# Mutating a nanobody against an HTH cro/C1-type domain protein

A single tyrosine, the only aromatic residue in the site, sits on a helix near the target's N-terminus, in a surface that mixes leucines and methionines with polar and charged side chains. The target is an HTH cro/C1-type domain-containing protein from Fastidiosibacteraceae, and the binder is a 124-residue nanobody. Every structure and binding effect here is computed, not measured.

Target: MRMNINAYSHLKEMLGERLTLAMAVRSIRETDNISQGDMAKQLNVTQAYLSDIENRRKMISPKKAAEIADILGQSQKQFIRLAIQDLLDRDGLHYDVDLHDVA

Starting nanobody: QVQLQESGGGLVQAGGSLRLSCTVSGRTASNYAIGWFRQAAGKGREFVAAMNVNSGSTYHTDSVKGRFTISKDSAKNTMYLQMNSLKPEDTAVYYCAHISLVKRGGELVLSFNWGQGTQVTVSS

A model of the two together, with the target as the first chain:
């Protein structure tokens, strides 16, 4: 039986591990079979910068997360949420980030 | 396509131990995790334990923490579930799964490829 479950919503409850921005970016790149160098070009960043993101050596701003989401065809809201959550997690702040559209 | 074969199931007394094996073949680069799930008769399939194959991090459901240990032998492409202090409620078919984080239809999803399962029966 093959099953597909939305990763933004369900990774923690299924595997006990929170989805990080690094995991999302790496998985999208690897699914599309794109090298770090080529994806860095698509994102208009250096390969070193992308490597730092994918290996969790660099946290990115909500604005940069939104820009990356647009280029990768992903929800800005989800990428912004992941970026903010990563910052809280890095600093040992035990909160769940949730984002709601403003009217 | 990843192919998975479980082994090591059987009948064991309560308090006993078993080691399940999952041999992985056909696997290429993009793995996220290999995990163990179980399904008791008449119930849904539930998560037991998983290992992120890149980091080696492991995760266990609360009911098996301290009793079950997931490990791997990279030279043999084999994942193990060591089950100690077994209880009758651990009786189930145990499935190995390859769990991938992938983009499908524009969405980031967890995709599961299952083995055939191995029966574990714990007698009281």
């Amino acid at each position: 039986m093959r099953m597909n479950i939305n990763a933004y919503s369900h990774l923690k409850e299924m595997l006990g591990e929170r989805l990080t921005l690094a995991m999302a970016v790496r998985s999208i790149r690897e699914t599309d079979n794109i090298s770090q160098g080529d994806m860095a070009k698509q994102l208009n960043v250096t390969q070193a910068y992308l490597s730092d993101i994918e290996n969790r050596r660099k946290m990115i701003s909500p604005k940069k997360a939104a820009e990356i989401a647009d280029i990768l065809g992903q929800s800005q809201k989800q990428f912004i949420r992941l970026a903010i959550q990563d910052l809280l997690d890095r600093d040992g702040l035990h909160y769940d980030v949730d984002l709601h559209d403003v009217a | 396509q990843v192919q998975l074969q479980e082994s090591g199931g059987g009948l064991v007394q309560a308090g006993g131990s078993l080691r399940l094996s999952c041999t992985v073949s056909g696997r290429t680069a993009s793995n996220y995790a290999i995990g163990w799930f179980r399904q008791a008769a008449g119930k849904g399939r539930e998560f037991v334990a998983a290992m992120n194959v890149n980091s080696g991090s492991t995760y266990h459901t609360d009911s098996v923490k301290g009793r079950f240990t997931i490990s791997k032998d990279s030279a043999k492409n084999t994942m193990y579930l060591q089950m100690n202090s077994l209880k009758p409620e651990d009786t189930a078919v145990y499935y190995c799964a390859h769990i991938s984080l992938v983009k499908r239809g524009g969405e980031l999803v967890l995709s599961f490829n299952w083995g055939q399962g191995t029966q574990v029966t714990v007698s009281s």

Numbering runs sequentially along each chain rather than by an antibody scheme. At the start, the nanobody's CDR3 pairs its backbone with target M3, I5 and A7, beside the tyrosine, Y8. Framework F47 and CDR2 Y59 lie against target L15. Each mutant is made from the reference, the best design so far, and compared with it.

## 1. L101Y

L101Y is likely a large setback. In CDR3, L101 rests against target L19, M23 and S27, and its backbone hydrogen-bonds to S27. The mutant cannot be placed on the target with confidence, so its contacts are unknown. A phenol ring may be too bulky for this spot. The starting design remains the reference.

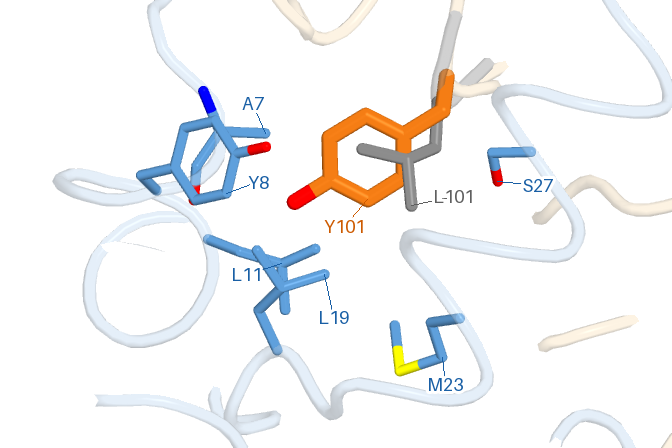
L101Y overlaid on the earlier pose near target L19, M23 and S27, with the old side chain gray, the new one orange and target residues blue. Dashes in these pictures mark polar contacts in a single prediction; the text goes by what most predictions agree on, which may be fewer bonds.

## 2. S57N+K103R

Of the reference and S57N+K103R, the better predicted binder is the mutant. Position 57 in CDR2 has no lasting target contact with either residue. In CDR3, K103 touches target T31, hydrogen-bonds to it through the backbone and forms a salt bridge with D32. R103 keeps all of this, leans on I28 and hydrogen-bonds to the backbone of L72.

Elsewhere, binder N52 gains a hydrogen bond to target E17, the bond to Q74 passes from G106 to G105, S111 loses its bond to N4, and R104 is no longer close to the like-charged R2. Arginine's broad guanidinium plausibly reaches more partners than lysine's amine, though the mutations are not tested separately. Both carry forward.

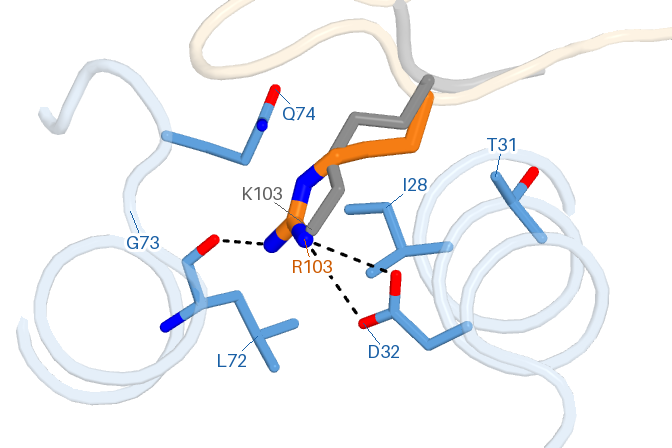
K103R with target I28, T31, D32 and L72.

## 3. R103F+F112R

With R103F+F112R, binding drops, per model. The nanobody takes a different pose, in which F103 lies among target L19, A24, I28, Q78 and F79, with a backbone hydrogen bond to S27 and no salt bridge to D32. Later in CDR3, F112 only grazes target M3, I5 and M14, while R112 rests on M3. Removing a paired charge and adding one beside nonpolar residues could each be costly. Neither is kept.

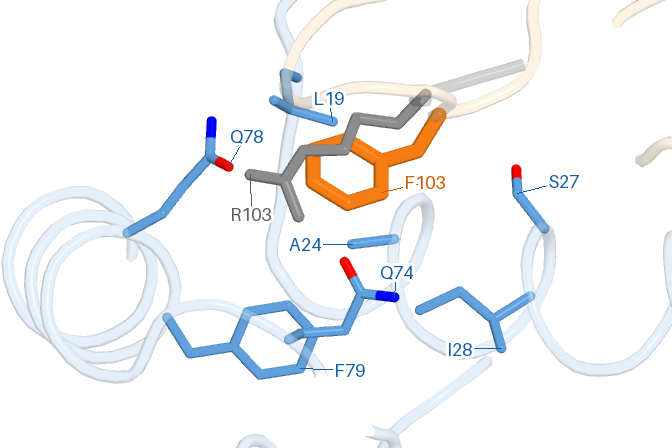
R103F with target L19, A24, I28, Q78 and F79.

## 4. E107G

E107G is expected to leave affinity about intact. In CDR3, E107 merely brushes target N6, Y8 and Q74, and glycine still brushes the last two. The glutamate side chain appears to contribute little. The reference stands.

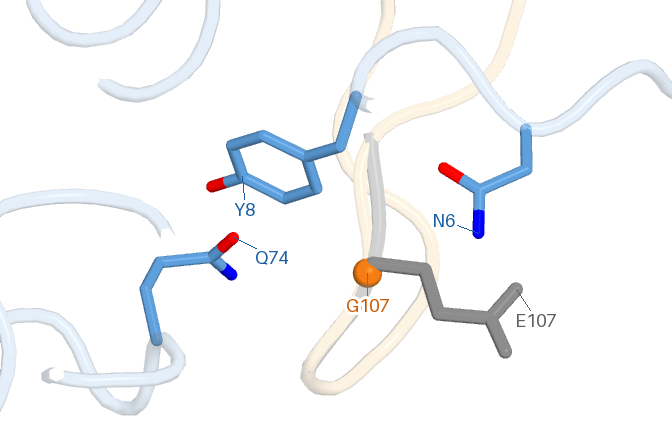
E107G beside target N6, Y8 and Q74.

## 5. L108E

L108E seems to hurt predicted binding. In CDR3, L108 pairs its backbone with target A7 and nestles among A7, Y8, L19 and A24. E108 ends up in another pose, with just a backbone hydrogen bond to target K12. Burying a carboxylate in this nonpolar patch would cost its hydration, which may explain the move. Leucine stays.

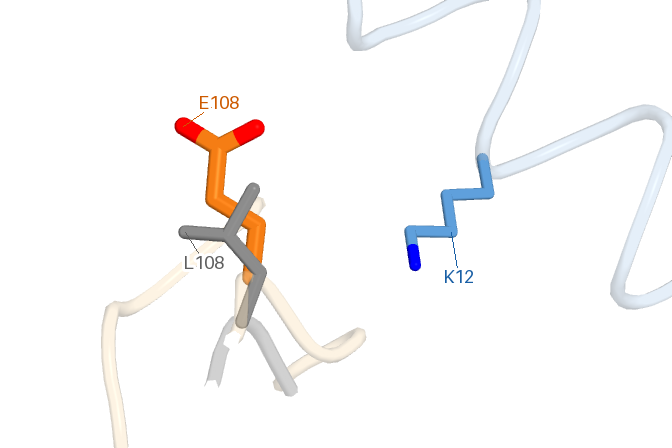
L108E near target K12.

## 6. N52K+L110F

Introducing N52K+L110F sharply lowers predicted affinity. In CDR2, K52 turns the hydrogen bond with target E17 into a salt bridge. In CDR3, L110 pairs its backbone with target I5 and touches L11, whereas F110 contacts and hydrogen-bonds to Y8 instead.

The pose shifts: binder F47 slides from target L15 to M14, and Y59 no longer lies against G16 and E17. The salt bridge apparently cannot pay for the rearrangement, but either mutation could be its cause. Both are dropped.

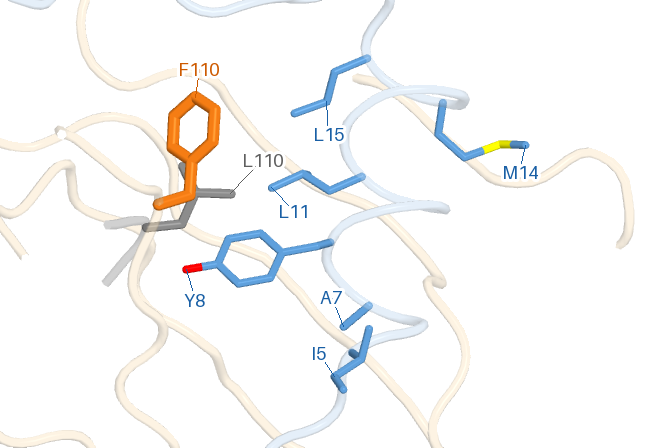
L110F among target I5, Y8, L11 and M14.

## 7. Y59F+L108R

Y59F+L108R is likely a setback. Y59 in CDR2 covers target G16 and E17 and hydrogen-bonds to E17. F59, which lacks the hydroxyl, meets target H10 in a changed pose. R108 gives up the leucine's nonpolar patch for a salt bridge with E17 and a backbone bond to K12. The resemblance to L108E points toward position 108, though the lost hydroxyl may also count. The reference is unchanged.

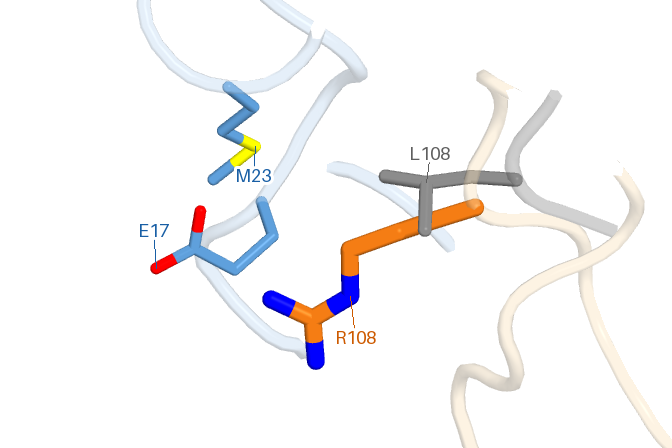
L108R near target E17 and M23.

## 8. R103L

Between the reference and R103L, the model favors the reference. The links from R103 to target I28, T31, D32 and L72 vanish, and L103 finds no stable partner in the new pose. This mutation stands alone, and it suggests that a nonpolar side chain cannot replace arginine's charge and hydrogen bonding. Arginine stays.

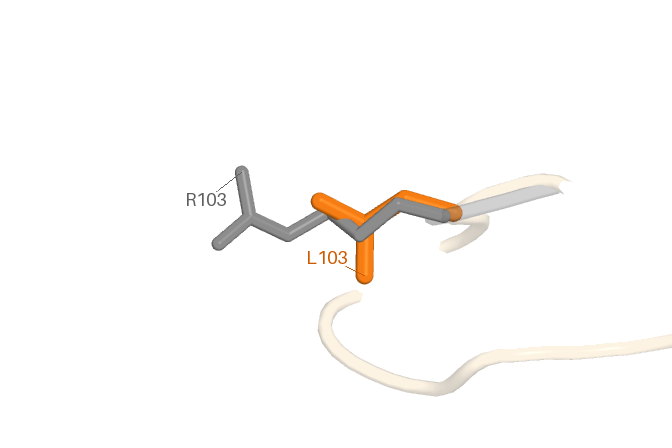
R103L, with no target residue near enough to draw.

## 9. N52L+L101Y

With N52L+L101Y, binding falls steeply, per model. L52 touches target L15 and E17 but cannot supply the asparagine's side-chain hydrogen bond. Y101 contacts L19 and M23, where L101 contacts M23 and S27. As the pose shifts, binder Y32 in CDR1 loses its contact with L11 and its hydrogen bond to E17. L101Y also fares badly alone, so it may be enough to explain the result, and the cost of N52L is unclear. Neither carries forward.

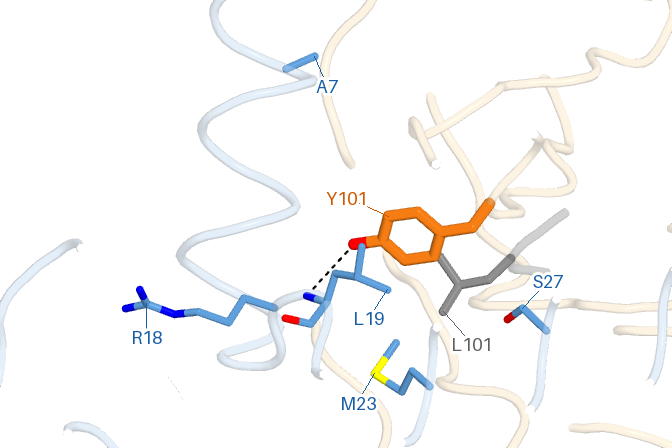
L101Y near target L19, M23 and S27.

## 10. E107I+L108Q

E107I+L108Q is expected to lower affinity. The nanobody docks differently, and I107 meets target M23, R26 and R56 in place of the glutamate's faint contacts. Q108 trades the pairing with A7 and the surrounding packing for a backbone bond to K12. Since position 107 tolerates glycine, the polar replacement for leucine is the likelier cause, though this is not isolated. The reference holds.

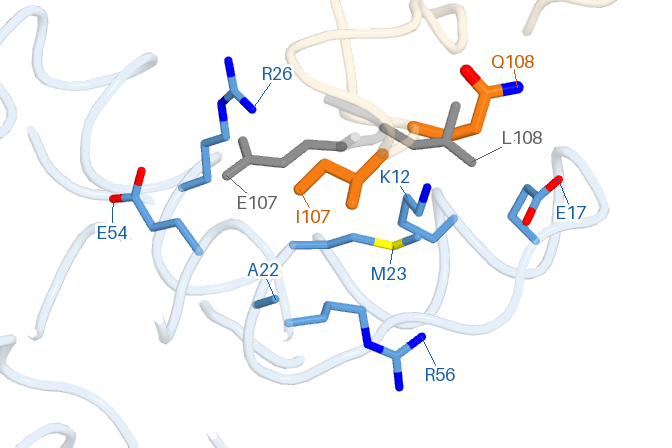
E107I+L108Q near target K12, M23, R26 and R56.

## 11. N52K+L108Y

N52K+L108Y seems to weaken modelled binding. In a different pose, K52 lies against target M14, away from the asparagine's partner E17. Y108 leaves the leucine's site, touching E17 and bonding through its backbone to K12. The lysine's salt bridge from mutant 6 does not recur, so it seems to depend on the pose. Both mutations are set aside.

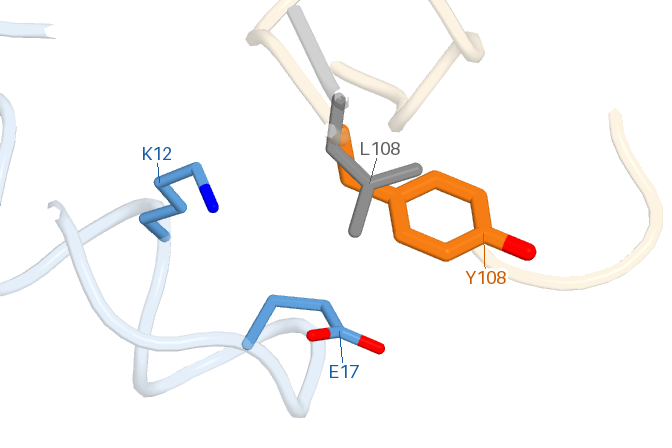
L108Y beside target K12 and E17.

## 12. Y32R+L108W

Introducing Y32R+L108W reduces predicted affinity. Binder Y32 spans target L11, L15, E17 and M23 and hydrogen-bonds to E17, while R32 only skims L15. W108 loses the pairing with A7 and bonds to K12 in an altered pose. Tryptophan is hydrophobic, so shape may matter at 108 as well as polarity, but the loss of the tyrosine confounds that reading. Neither is retained.

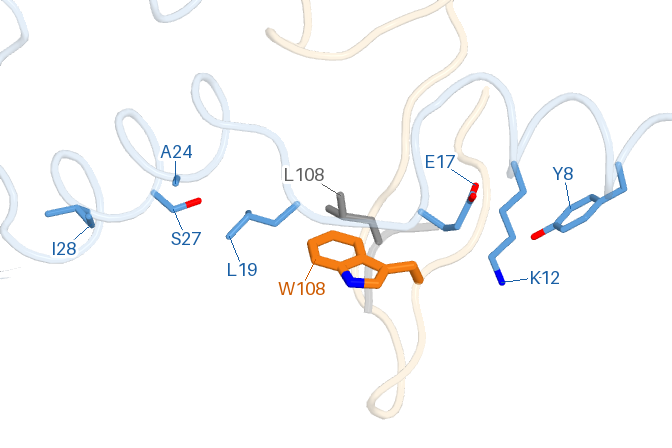
L108W with target Y8, K12, L19 and A24.

## 13. R103E+E107G

R103E+E107G is likely a major setback. The pose changes, and neither new residue keeps a lasting contact with the target. E107G alone makes little difference, which implicates the charge reversal at 103. In the reference pose, glutamate would face target D32 and probably be repelled. The reference stays.

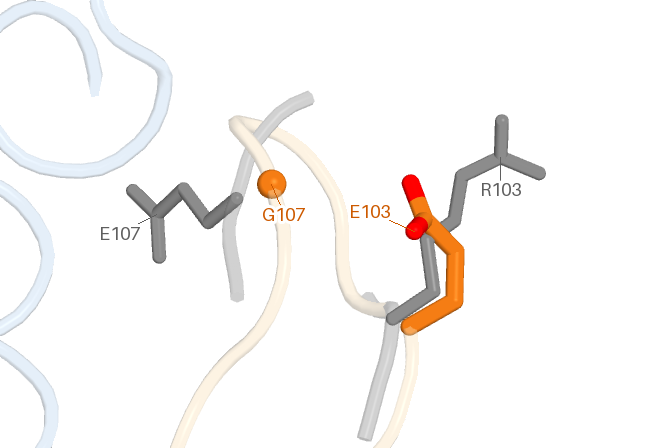
R103E+E107G, with no target residue close enough to show.

## 14. S55T

Of the reference and S55T, the better predicted binder is the mutant. Neither serine nor threonine at this CDR2 position contacts the target consistently. Binder N31 in CDR1 gains a backbone hydrogen bond to target E30. The branched threonine might steady the neighboring loops, but its own contacts do not explain the gain. S55T joins the reference.

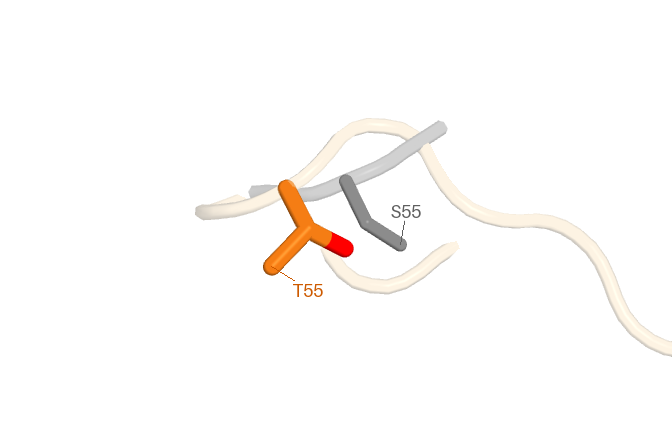
S55T, with no target residue within drawing range.

## 15. N54W

With N54W, binding rises, per model. In CDR2, N54 touches only target R26. W54 spreads over M23, R26, S27 and E30 and hydrogen-bonds to E30, while binder F112 settles against M14. The indole seems well suited to this helical face, with a broad ring to cover methionine and the arginine's stem, and an NH that can donate to glutamate. N54W carries forward.

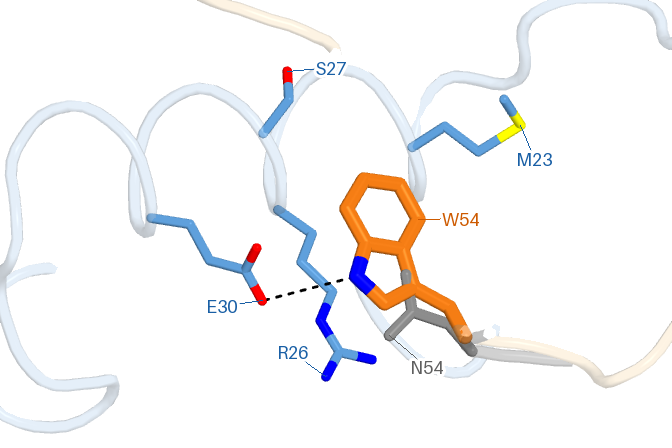
N54W against target M23, R26, S27 and E30.

## 16. L108T

L108T is expected to lower affinity greatly. In this reference, L108 pairs with target A7 and fits against Y8, A24 and I28. T108 keeps only A24 and makes a backbone bond to Q78. The pose shifts, with binder G106 pairing with target S75, while N31 loses its bond to E30, Y32 its packing with E17, and F37 its contact with L15. Threonine is probably too short and polar to fill the leucine's place. The mutation is dropped.

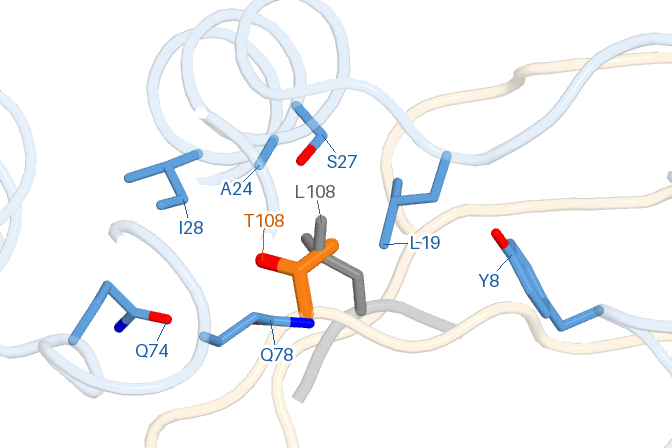
L108T among target Y8, A24, I28 and Q78.

## The resulting design

The best design overall is mutant 15, which carries N54W+S55T+S57N+K103R. It is predicted to bind far better than the start, with a confidently modelled interface.

Final nanobody: QVQLQESGGGLVQAGGSLRLSCTVSGRTASNYAIGWFRQAAGKGREFVAAMNVWTGNTYHTDSVKGRFTISKDSAKNTMYLQMNSLKPEDTAVYYCAHISLVRRGGELVLSFNWGQGTQVTVSS

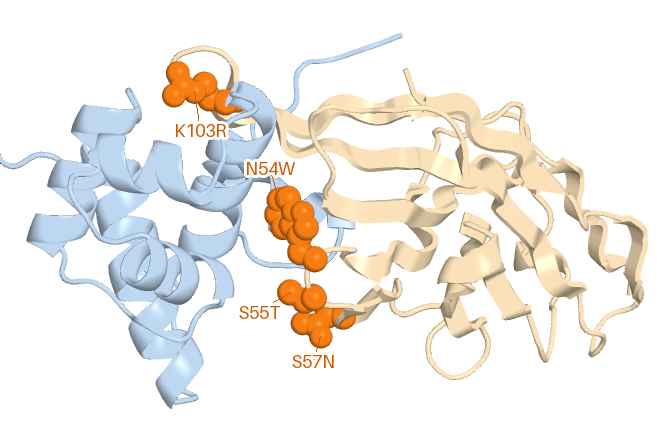
The whole final complex, with the target pale blue, the nanobody pale orange and the side chains that differ from the start as orange spheres.

## What this target wants

The predictions favor a CDR3 whose backbone pairs with target I5 and A7, through L110 and L108. At 108 they favor leucine, fitted against target Y8, A24 and I28. Every mutant with a charged, polar or aromatic residue there loses the A7 pairing and fares worse. Position 103 prefers a long, positive side chain that reaches target D32, with arginine also bonding to L72. Nonpolar or acidic residues are best avoided there, as is tyrosine in place of L101.

Outside CDR3, the predictions favor tryptophan at 54, covering the target helix from M23 to E30, and threonine at 55, for less clear reasons. Binder Y32, N52 and Y59 offer neutral hydrogen-bond donors to target E17, while F37, F47 and I99 cover L15. Keeping Y32, N52, Y59, L110 and F112 looks prudent, although they are changed only in combination with other mutations. Position 107 tolerates glycine. In these models, new salt bridges or nonpolar contacts do not compensate for displacing the CDR3 from its pose.